User: The target is a sugar ABC transporter ATPase from Pseudomonas.

Target sequence: MTLRQTILAPRISSHPRVERTAVEILGWLAASGVVRAEASPCLPSRGRRGHAPGPRLTEVLRLTPGMDDPRDYADGGLEIVTERCIFTPLDGFEGRARCPACRREIGEALFEHLEVWMPAESDNFACPECDHEDDINGFDFPQPCAFSDLGFIFNHWPARAFAPAFLEEFRRRLGQPLAVVEV

Starting minibinder: MIDLKNLSRKELKLKAIQLYSLIVQQGGKRLSPKTKEEIEKLIEIAKKKEPDSLLDKVVSVIEKYKKKN

Modelled complex:
Amino acid sequence: MTLRQTILAPRISSHPRVERTAVEILGWLAASGVVRAEASPCLPSRGRRGHAPGPRLTEVLRLTPGMDDPRDYADGGLEIVTERCIFTPLDGFEGRARCPACRREIGEALFEHLEVWMPAESDNFACPECDHEDDINGFDFPQPCAFSDLGFIFNHWPARAFAPAFLEEFRRRLGQPLAVVEV
Amino acid sequence: MIDLKNLSRKELKLKAIQLYSLIVQQGGKRLSPKTKEEIEKLIEIAKKKEPDSLLDKVVSVIEKYKKKN
């Protein structure tokens, strides 16, 4: 069975309120009927808790014929990650990146920088060509990705079906720029 | 299928990051047998190589997920 994921994550290496935001967003999603509040046995339980699609799912997913419907999958639900991770479609992550200021290819230097990023010793990266410095998420990658300690993984939820109003409300509650990563 | 023993230092680190991201994103039960085999090979290679802070940290997280298996 092929697992497809839509990941909603903040474009910030260290979210200021990881645990509180995870609880608050889950609570909002459950209260609004997007996911079920109780942990679901239909999702992986080891090390993480899953939440099945809720009764009002179609208020935020505009499904059309031919799209995957998470209600058709035993593991179609939400999982929350609260530890540092690189959220990326792995087939396309080639270690390439461009500086947004000077436009030079600097992926080799950025990739080496992950030695201090992964253990949370640094959130920022400085372009070796022009000294532009920002959170690593502020650099340009060939495809959507997010470097963060908070992520919301929607298993079998098609990214293109998410209502724009829902994504905007999610971003507001996240309190950070939102990345939508399809895996 | 790429043989991990033949990867350059840079390529090995990239593969380790990819496998780490898969583990966190999908959980251990959903990993394909091929992916699980690559993880075991990565752990074996990392134990034999000179210390590398990125590989060591990635392997540590991977082993944590195995223990919760």

Model: Every structure and effect described here comes from a computer model's assessment of the interface, not from measurement.

User: What does Q18K/Y20R do in the binder's first helix?

Model: Predicted binding is about the same. Originally, Q18 hydrogen-bonds to the backbone of target F93, while Y20 bonds to the backbone of target R84 and rests against M118. The mutant cannot be placed reliably, so what the two positive side chains do instead is unknown. The starting design stays.

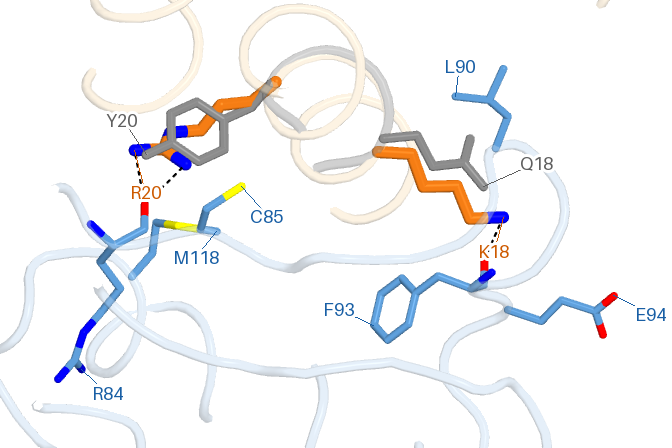
Y20R and Q18K near target R84, F93 and M118, with old side chains gray, new ones orange and target residues blue. Throughout, dashed lines are the polar contacts of just the one model drawn; a bond that most other predictions lack is treated as absent in the text.

User: And V58I, in the third helix?

Model: Predicted affinity is essentially unchanged. Valine and isoleucine both make a hydrophobic contact with target M118, so the extra carbon seems to fit without adding anything useful. V58 is retained.

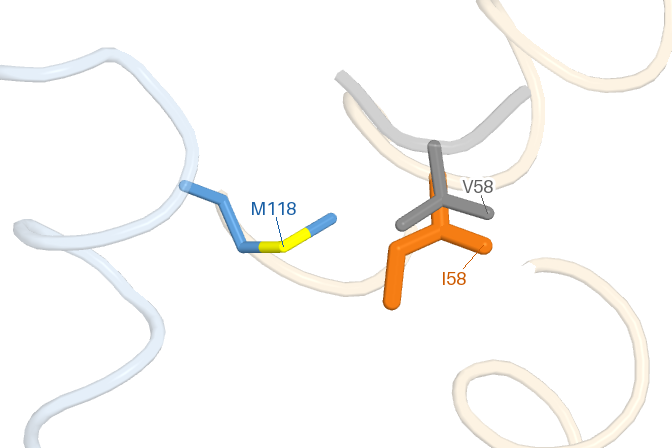
V58I beside target M118.

User: How does S21D/K64G fare?

Model: Predicted binding is weaker. Binder S21, in the first helix, hydrogen-bonds to the backbone of target I86, whereas K64, in the third, has no stable contact. The mutant's placement is uncertain. Aspartate may be a poor partner for that backbone, and glycine may loosen the helix, but the effects cannot be separated.

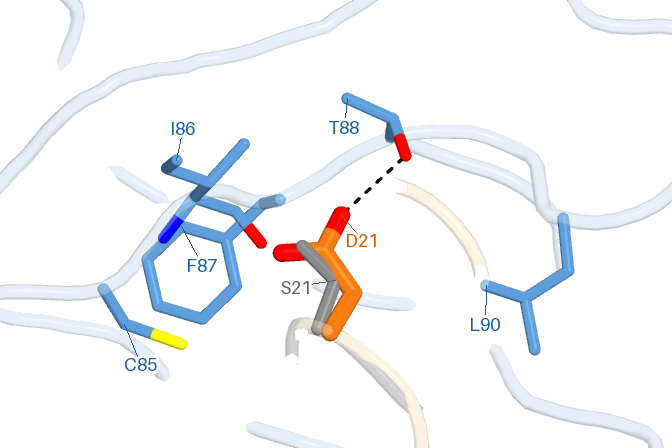
S21D near target I86, F87 and T88.

User: What about D52H, in the loop before the third helix?

Model: That lowers predicted affinity. Binder D52 only grazes target E115, and there is no dependable structure with histidine. Removing an acid near another acid might sound helpful, so the contacts do not explain this result.

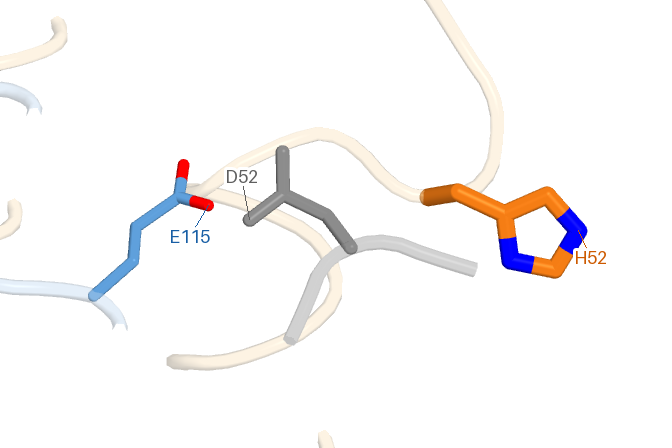
D52H next to target E115.

User: Next is Q26K/K29A, in the first helix and the following loop.

Model: Predicted binding holds about level. Binder K26 keeps glutamine's contact with target L3 and also reaches L90. K29 has no lasting partner, and alanine just brushes target P44. Elsewhere, a salt bridge from binder K10 to target E108 appears as one from binder K13 to target E112 disappears. Neither swap is kept.

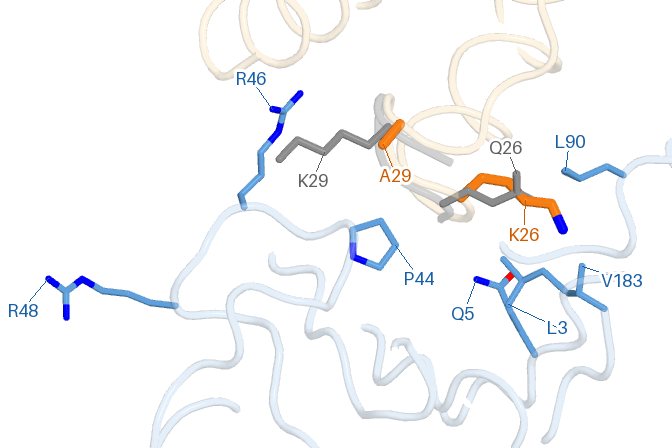
Q26K and K29A near target L3, P44 and L90.

User: What happens with I17W/S21L/Q25Y, all along the first helix?

Model: The mutant has lower predicted affinity. In the starting binder, I17 lies against target F93 and L114, S21 bonds to the backbone of I86, and Q25 touches I7 and F87 while its backbone bonds to Q5. No trustworthy arrangement emerges for the mutant. Three larger side chains may crowd this face, and leucine lacks serine's hydroxyl, but no single swap can be blamed.

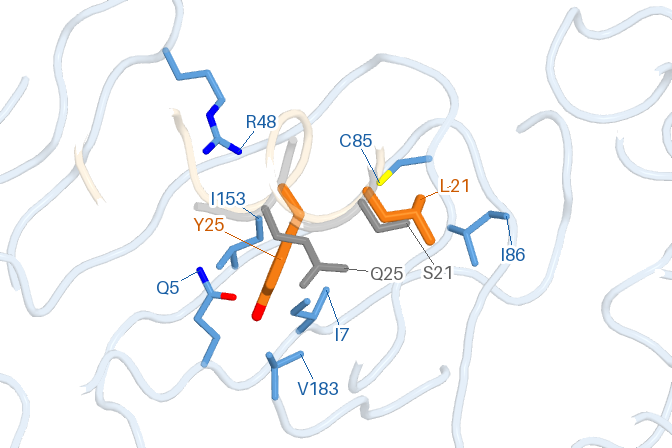
Q25Y and S21L laid onto the earlier design's pose, near target Q5, I7 and I86.

User: And Q25P/D52E?

Model: Binding is predicted to be weaker, and the mutant's position on the target is unresolved. Proline could distort the first helix where binder Q25 meets target Q5, I7 and F87. Glutamate also lengthens an acid already close to target E115. Either could contribute.

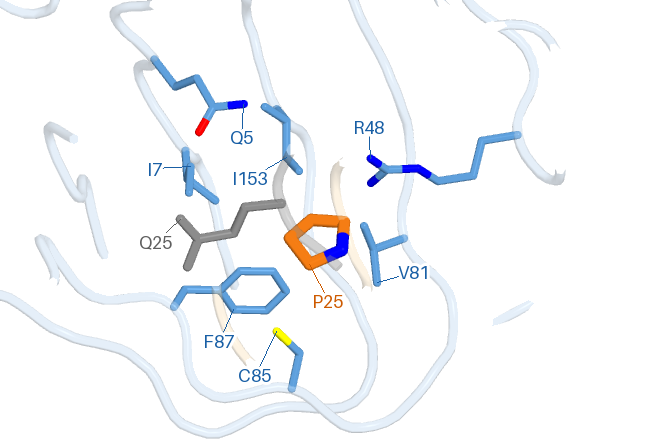
Q25P laid onto the earlier design's pose, near target Q5, I7 and F87.

User: What does Q25R do alone?

Model: It makes predicted binding stronger. Binder R25 keeps the backbone bond to target Q5 and the contact with I7, trades F87 for I153 and V183, and hydrogen-bonds to both the side chain and backbone of T88. The site seems to suit a long side chain that covers hydrophobic strand residues and ends in a polar group. Binder Q18 and S21 also gain contacts with target G92 and T88, respectively, while binder L22 leaves target L90. This becomes the best design so far.

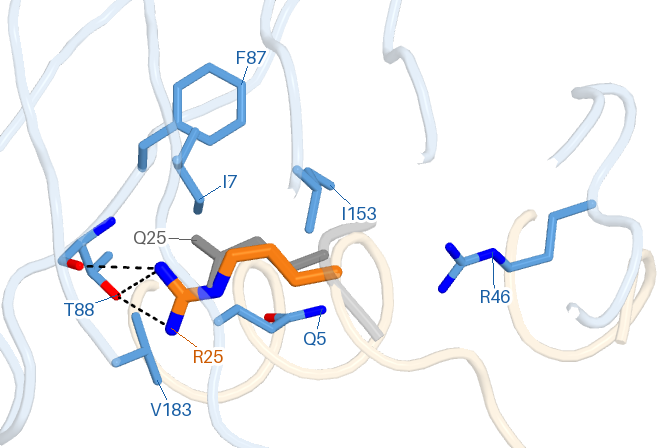
Q25R among target I7, T88, I153 and V183.

User: On that background, how does Q18K/Y20Q/S21G do?

Model: Predicted affinity is much lower. Before the swaps, binder Q18 touches target G92, Y20 bonds to the backbone of R84 and contacts I86 and M118, and S21 hydrogen-bonds with I86 and T88. The mutant has no reliable docking position. Glycine removes serine's hydroxyl and favors helices less, a plausible cost, though the other swaps may share responsibility.

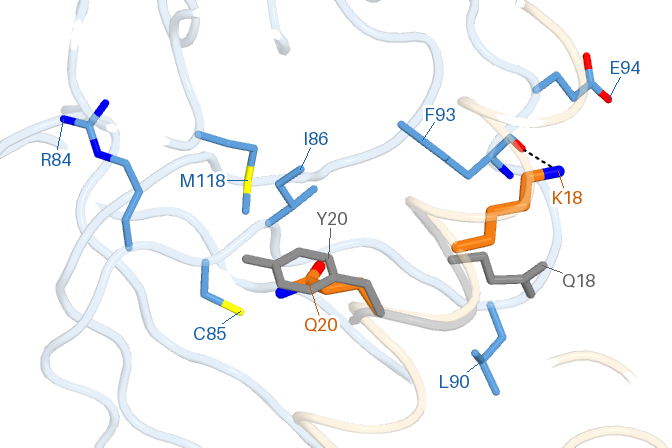
Y20Q and Q18K near target R84, I86, F93 and M118.

User: What about Y20I/R30N/K64E?

Model: Predicted binding is weaker than for the best design so far, and the new contacts cannot be trusted. Isoleucine lacks the hydroxyl of binder Y20, which bonds to the backbone of target R84. Asparagine cannot reproduce the salt bridges from binder loop residue R30 to target D75 and E79. Binder K64 has no consistent contact to lose. The individual costs remain unknown.

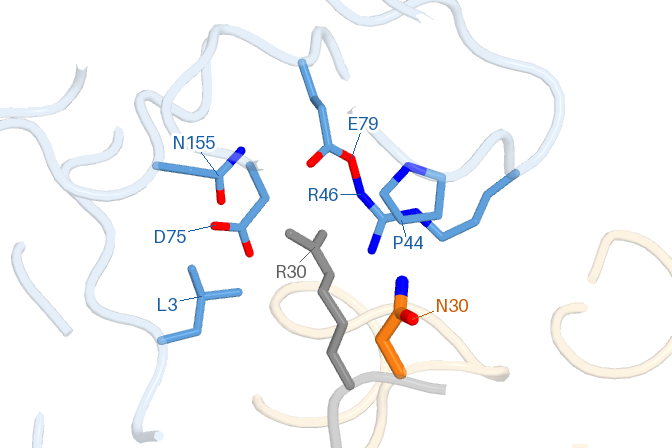
R30N laid onto the earlier design's pose, near target L3, D75 and E79.

User: And I23V/R25Y/Q26R, in the first helix?

Model: Predicted affinity is higher. Binder Y25 lies against target I7, C85, F87 and I153, keeps the bonds to Q5 and T88, and adds one to the backbone of I86. A ring with a hydroxyl plausibly suits this mix of hydrophobic and polar partners. Binder R26 contacts target V183 instead of L3, and V23, like isoleucine, only skims target R46. Elsewhere, binder Q18 gains a bond to the backbone of target D91, while Y20 and S21 lose theirs to target R84 and I86. The credit cannot be divided, and all three swaps enter the best design so far.

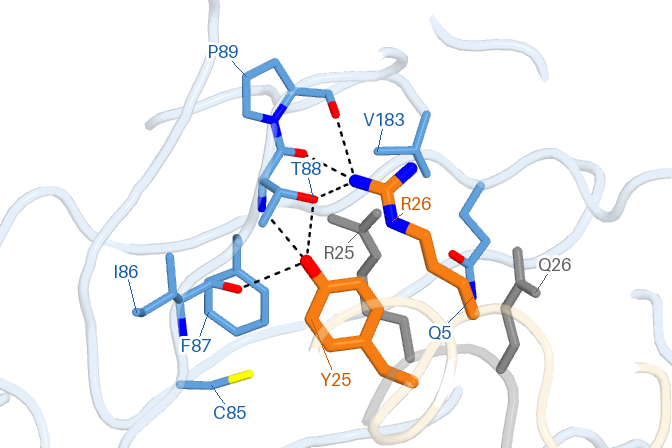
R25Y and Q26R near target C85, F87, T88 and V183.

User: How about Q18S/V24F/R26K, in the same helix?

Model: Together they weaken predicted binding. Shortening binder Q18 to serine loses the bond to target D91 and leaves only glancing contacts. Binder F24 reaches target E83 and C85, with its backbone bond shifting from R48 to R46. Binder K26 leaves target V183 to bond with L3 and Q5. Y25 also loses its bond to target I86, although S21 regains one. With gains and losses mixed, the contacts give no clear cause.

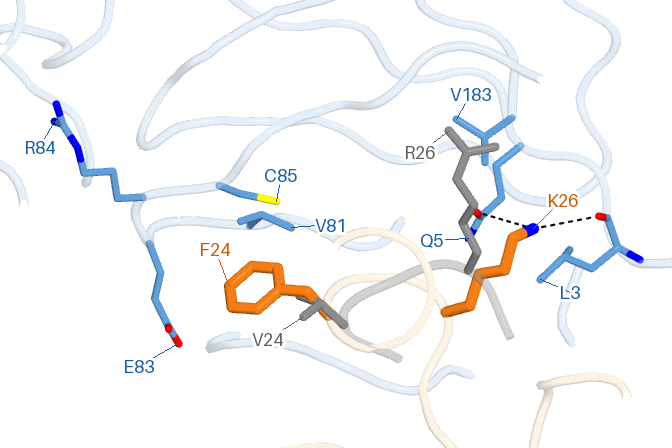
R26K and V24F near target L3, Q5, E83 and C85.

User: What does R26I/K57R do?

Model: Predicted affinity drops sharply. Binder R26 touches target V183, and K57, in the third helix, lies against target E115 and P119. The model cannot settle on a placement for the mutant. Branched, nonpolar isoleucine may suit position 26 poorly, or arginine may fit less well at 57, but neither is isolated.

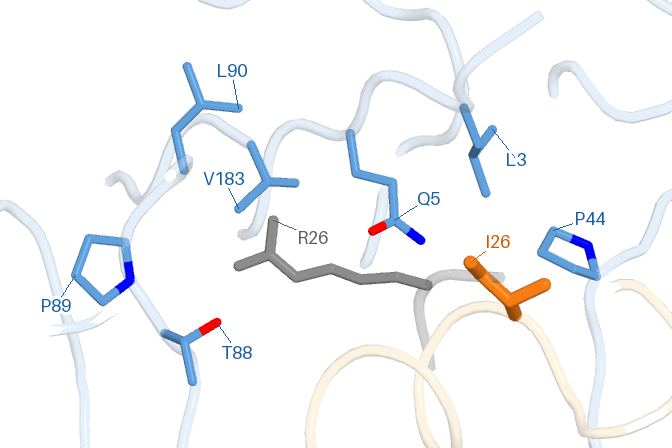
R26I laid onto the earlier design's pose, near target L3, Q5 and V183.

User: And R30Y by itself?

Model: Predicted binding is weaker. Binder R30 forms a salt bridge with target D75, whereas tyrosine hydrogen-bonds to it and spreads over M1, L3 and P44. Binder K29 takes up a salt bridge to D75, and binder K64 gains one to target E83 as Y65 loses its bond there. Positive charge at position 30 may matter more than added surface, though these rearrangements blur the explanation.

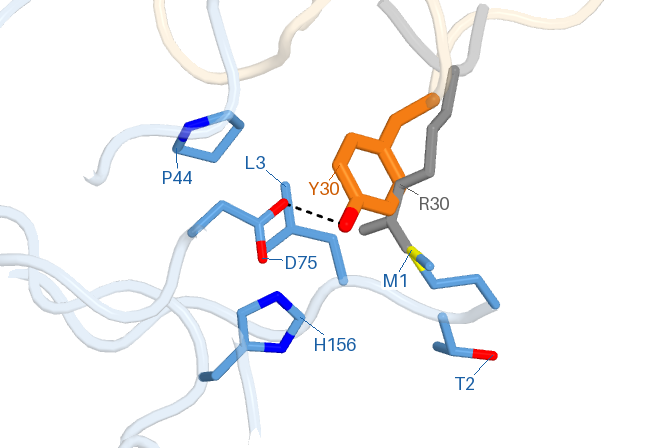
R30Y near target M1, L3, P44 and D75, with the old binder laid onto the new pose.

User: What comes of Y20Q/L54F?

Model: Predicted binding is much stronger. In the third helix, binder F54 keeps leucine's contacts with target L114 and E115 and adds M118, so the ring probably covers this helical patch more fully. Binder Q20 retains the bond to the backbone of target I86, but rests against C85 instead of I86 and M118. Binder R9 gains a salt bridge to target E115, and K13 gains contacts with target F111 and E115, while Y25 and Y65 lose some of theirs.

Neither swap is isolated, although the result shows that Y20Q, also present in the much weaker Q18K/Y20Q/S21G, can be accommodated. Both swaps join the best design so far.

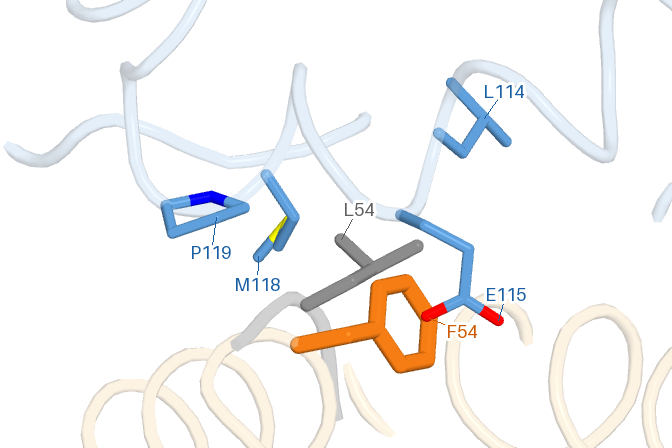
L54F against target L114, E115 and M118, with the old binder laid onto the new pose.

User: Next, I17W/S21V/S53V?

Model: That gives far lower predicted affinity, with no credible bound arrangement. Binder I17 sits against target I86 and F93, S21 bonds with I86 and T88, and S53, in the third helix, touches target P119. Tryptophan may be too bulky, and valine cannot supply serine's side-chain hydrogen bonds. Every mutant replacing S21 so far loses ground, but always alongside other swaps.

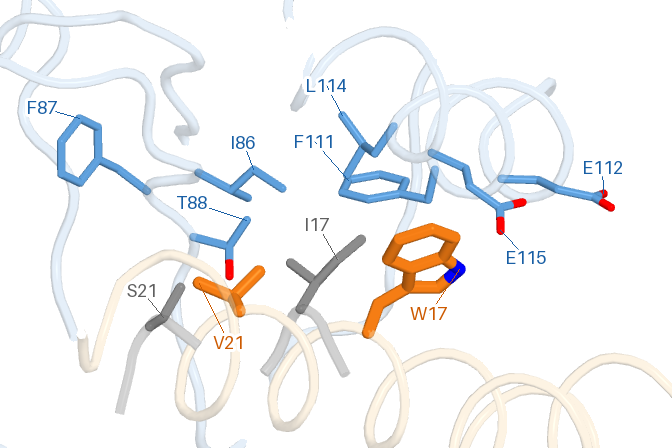
I17W and S21V near target I86, T88 and L114.

User: What about R26P?

Model: Binding is predicted to weaken. In the best design so far, binder R26 hydrogen-bonds to target Q5 and the backbone of L3, while proline makes only faint contact with Q5 and R48. Binder I17, Q18 and Q20 also lose contacts, though K10 and V24 gain some. Proline probably both removes useful reach and disturbs the first helix.

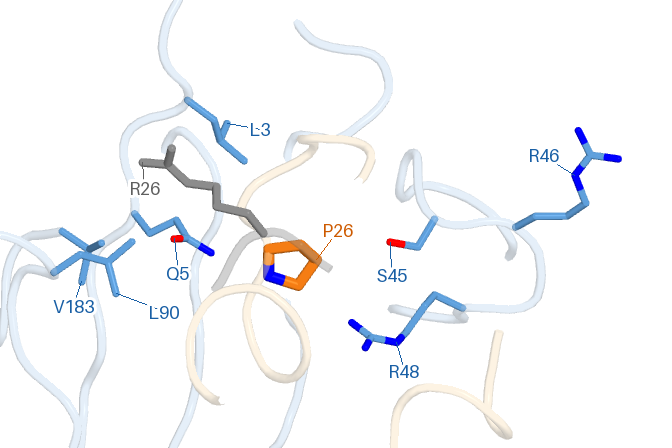
R26P near target L3, Q5 and R48.

User: And R9K, early in that helix?

Model: Predicted affinity hardly changes. Binder R9 forms a salt bridge with target E115, which lysine only just reaches, and the bridge from binder K57 to target E83 also goes. Neither bridge appears essential. R9 stays.

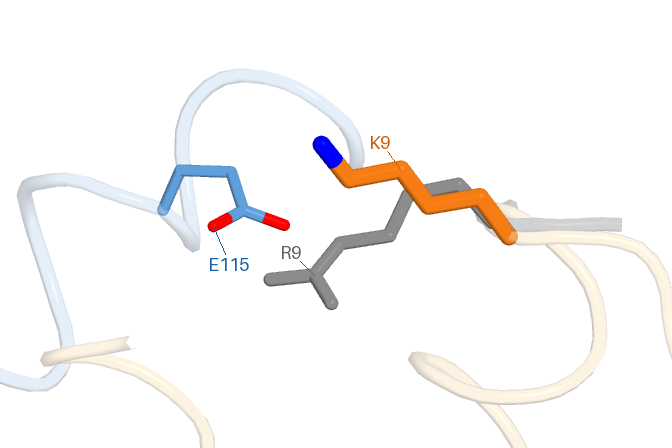
R9K beside target E115.

User: Which design is best overall?

Model: The one carrying Y20Q/I23V/Q25Y/Q26R/L54F. Its predicted binding is far stronger than the starting design's, and its modelled interface is confident.

Final sequence: MIDLKNLSRKELKLKAIQLQSLVVYRGGKRLSPKTKEEIEKLIEIAKKKEPDSFLDKVVSVIEKYKKKN

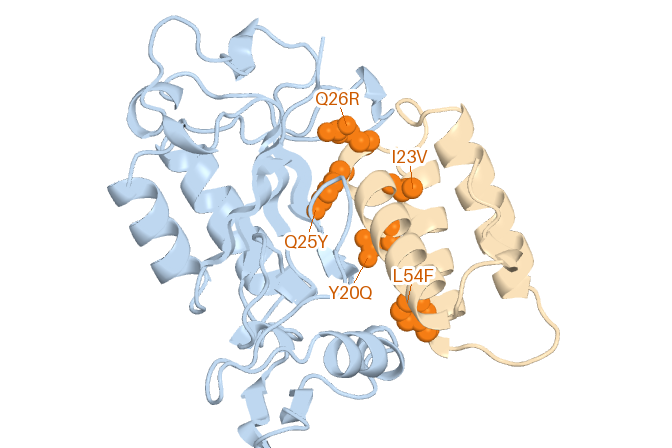
The final complex, with the target pale blue, the binder pale orange and side chains that differ from the start as orange spheres.

User: What does this target want from a binder?

Model: The predictions favor a first helix that combines hydrophobic contact with hydrogen bonds to the target's backbone. Binder I17 covers target I86 and F93, Q18 meets the L90 to G92 loop, and Q20 and the small, polar S21 bond along I86 to T88. Position 25 suits a long or aromatic side chain with a polar tip, such as arginine or tyrosine, reaching target I7 and T88. Position 26 suits a long, polar residue near target L3 and Q5.

On the third helix, they favor an aromatic F54 over target L114, E115 and M118, with valine or isoleucine at 58. Positive binder residues, including K13 and K64, complement target E112, E115 and E83, though individual salt bridges seem replaceable.

The predictions disfavor proline in the first helix, histidine at 52 and tyrosine in place of R30, although R30's salt bridges are absent from the final model. Replacing S21 or putting tryptophan at 17 also looks risky, but that evidence comes only from combined swaps.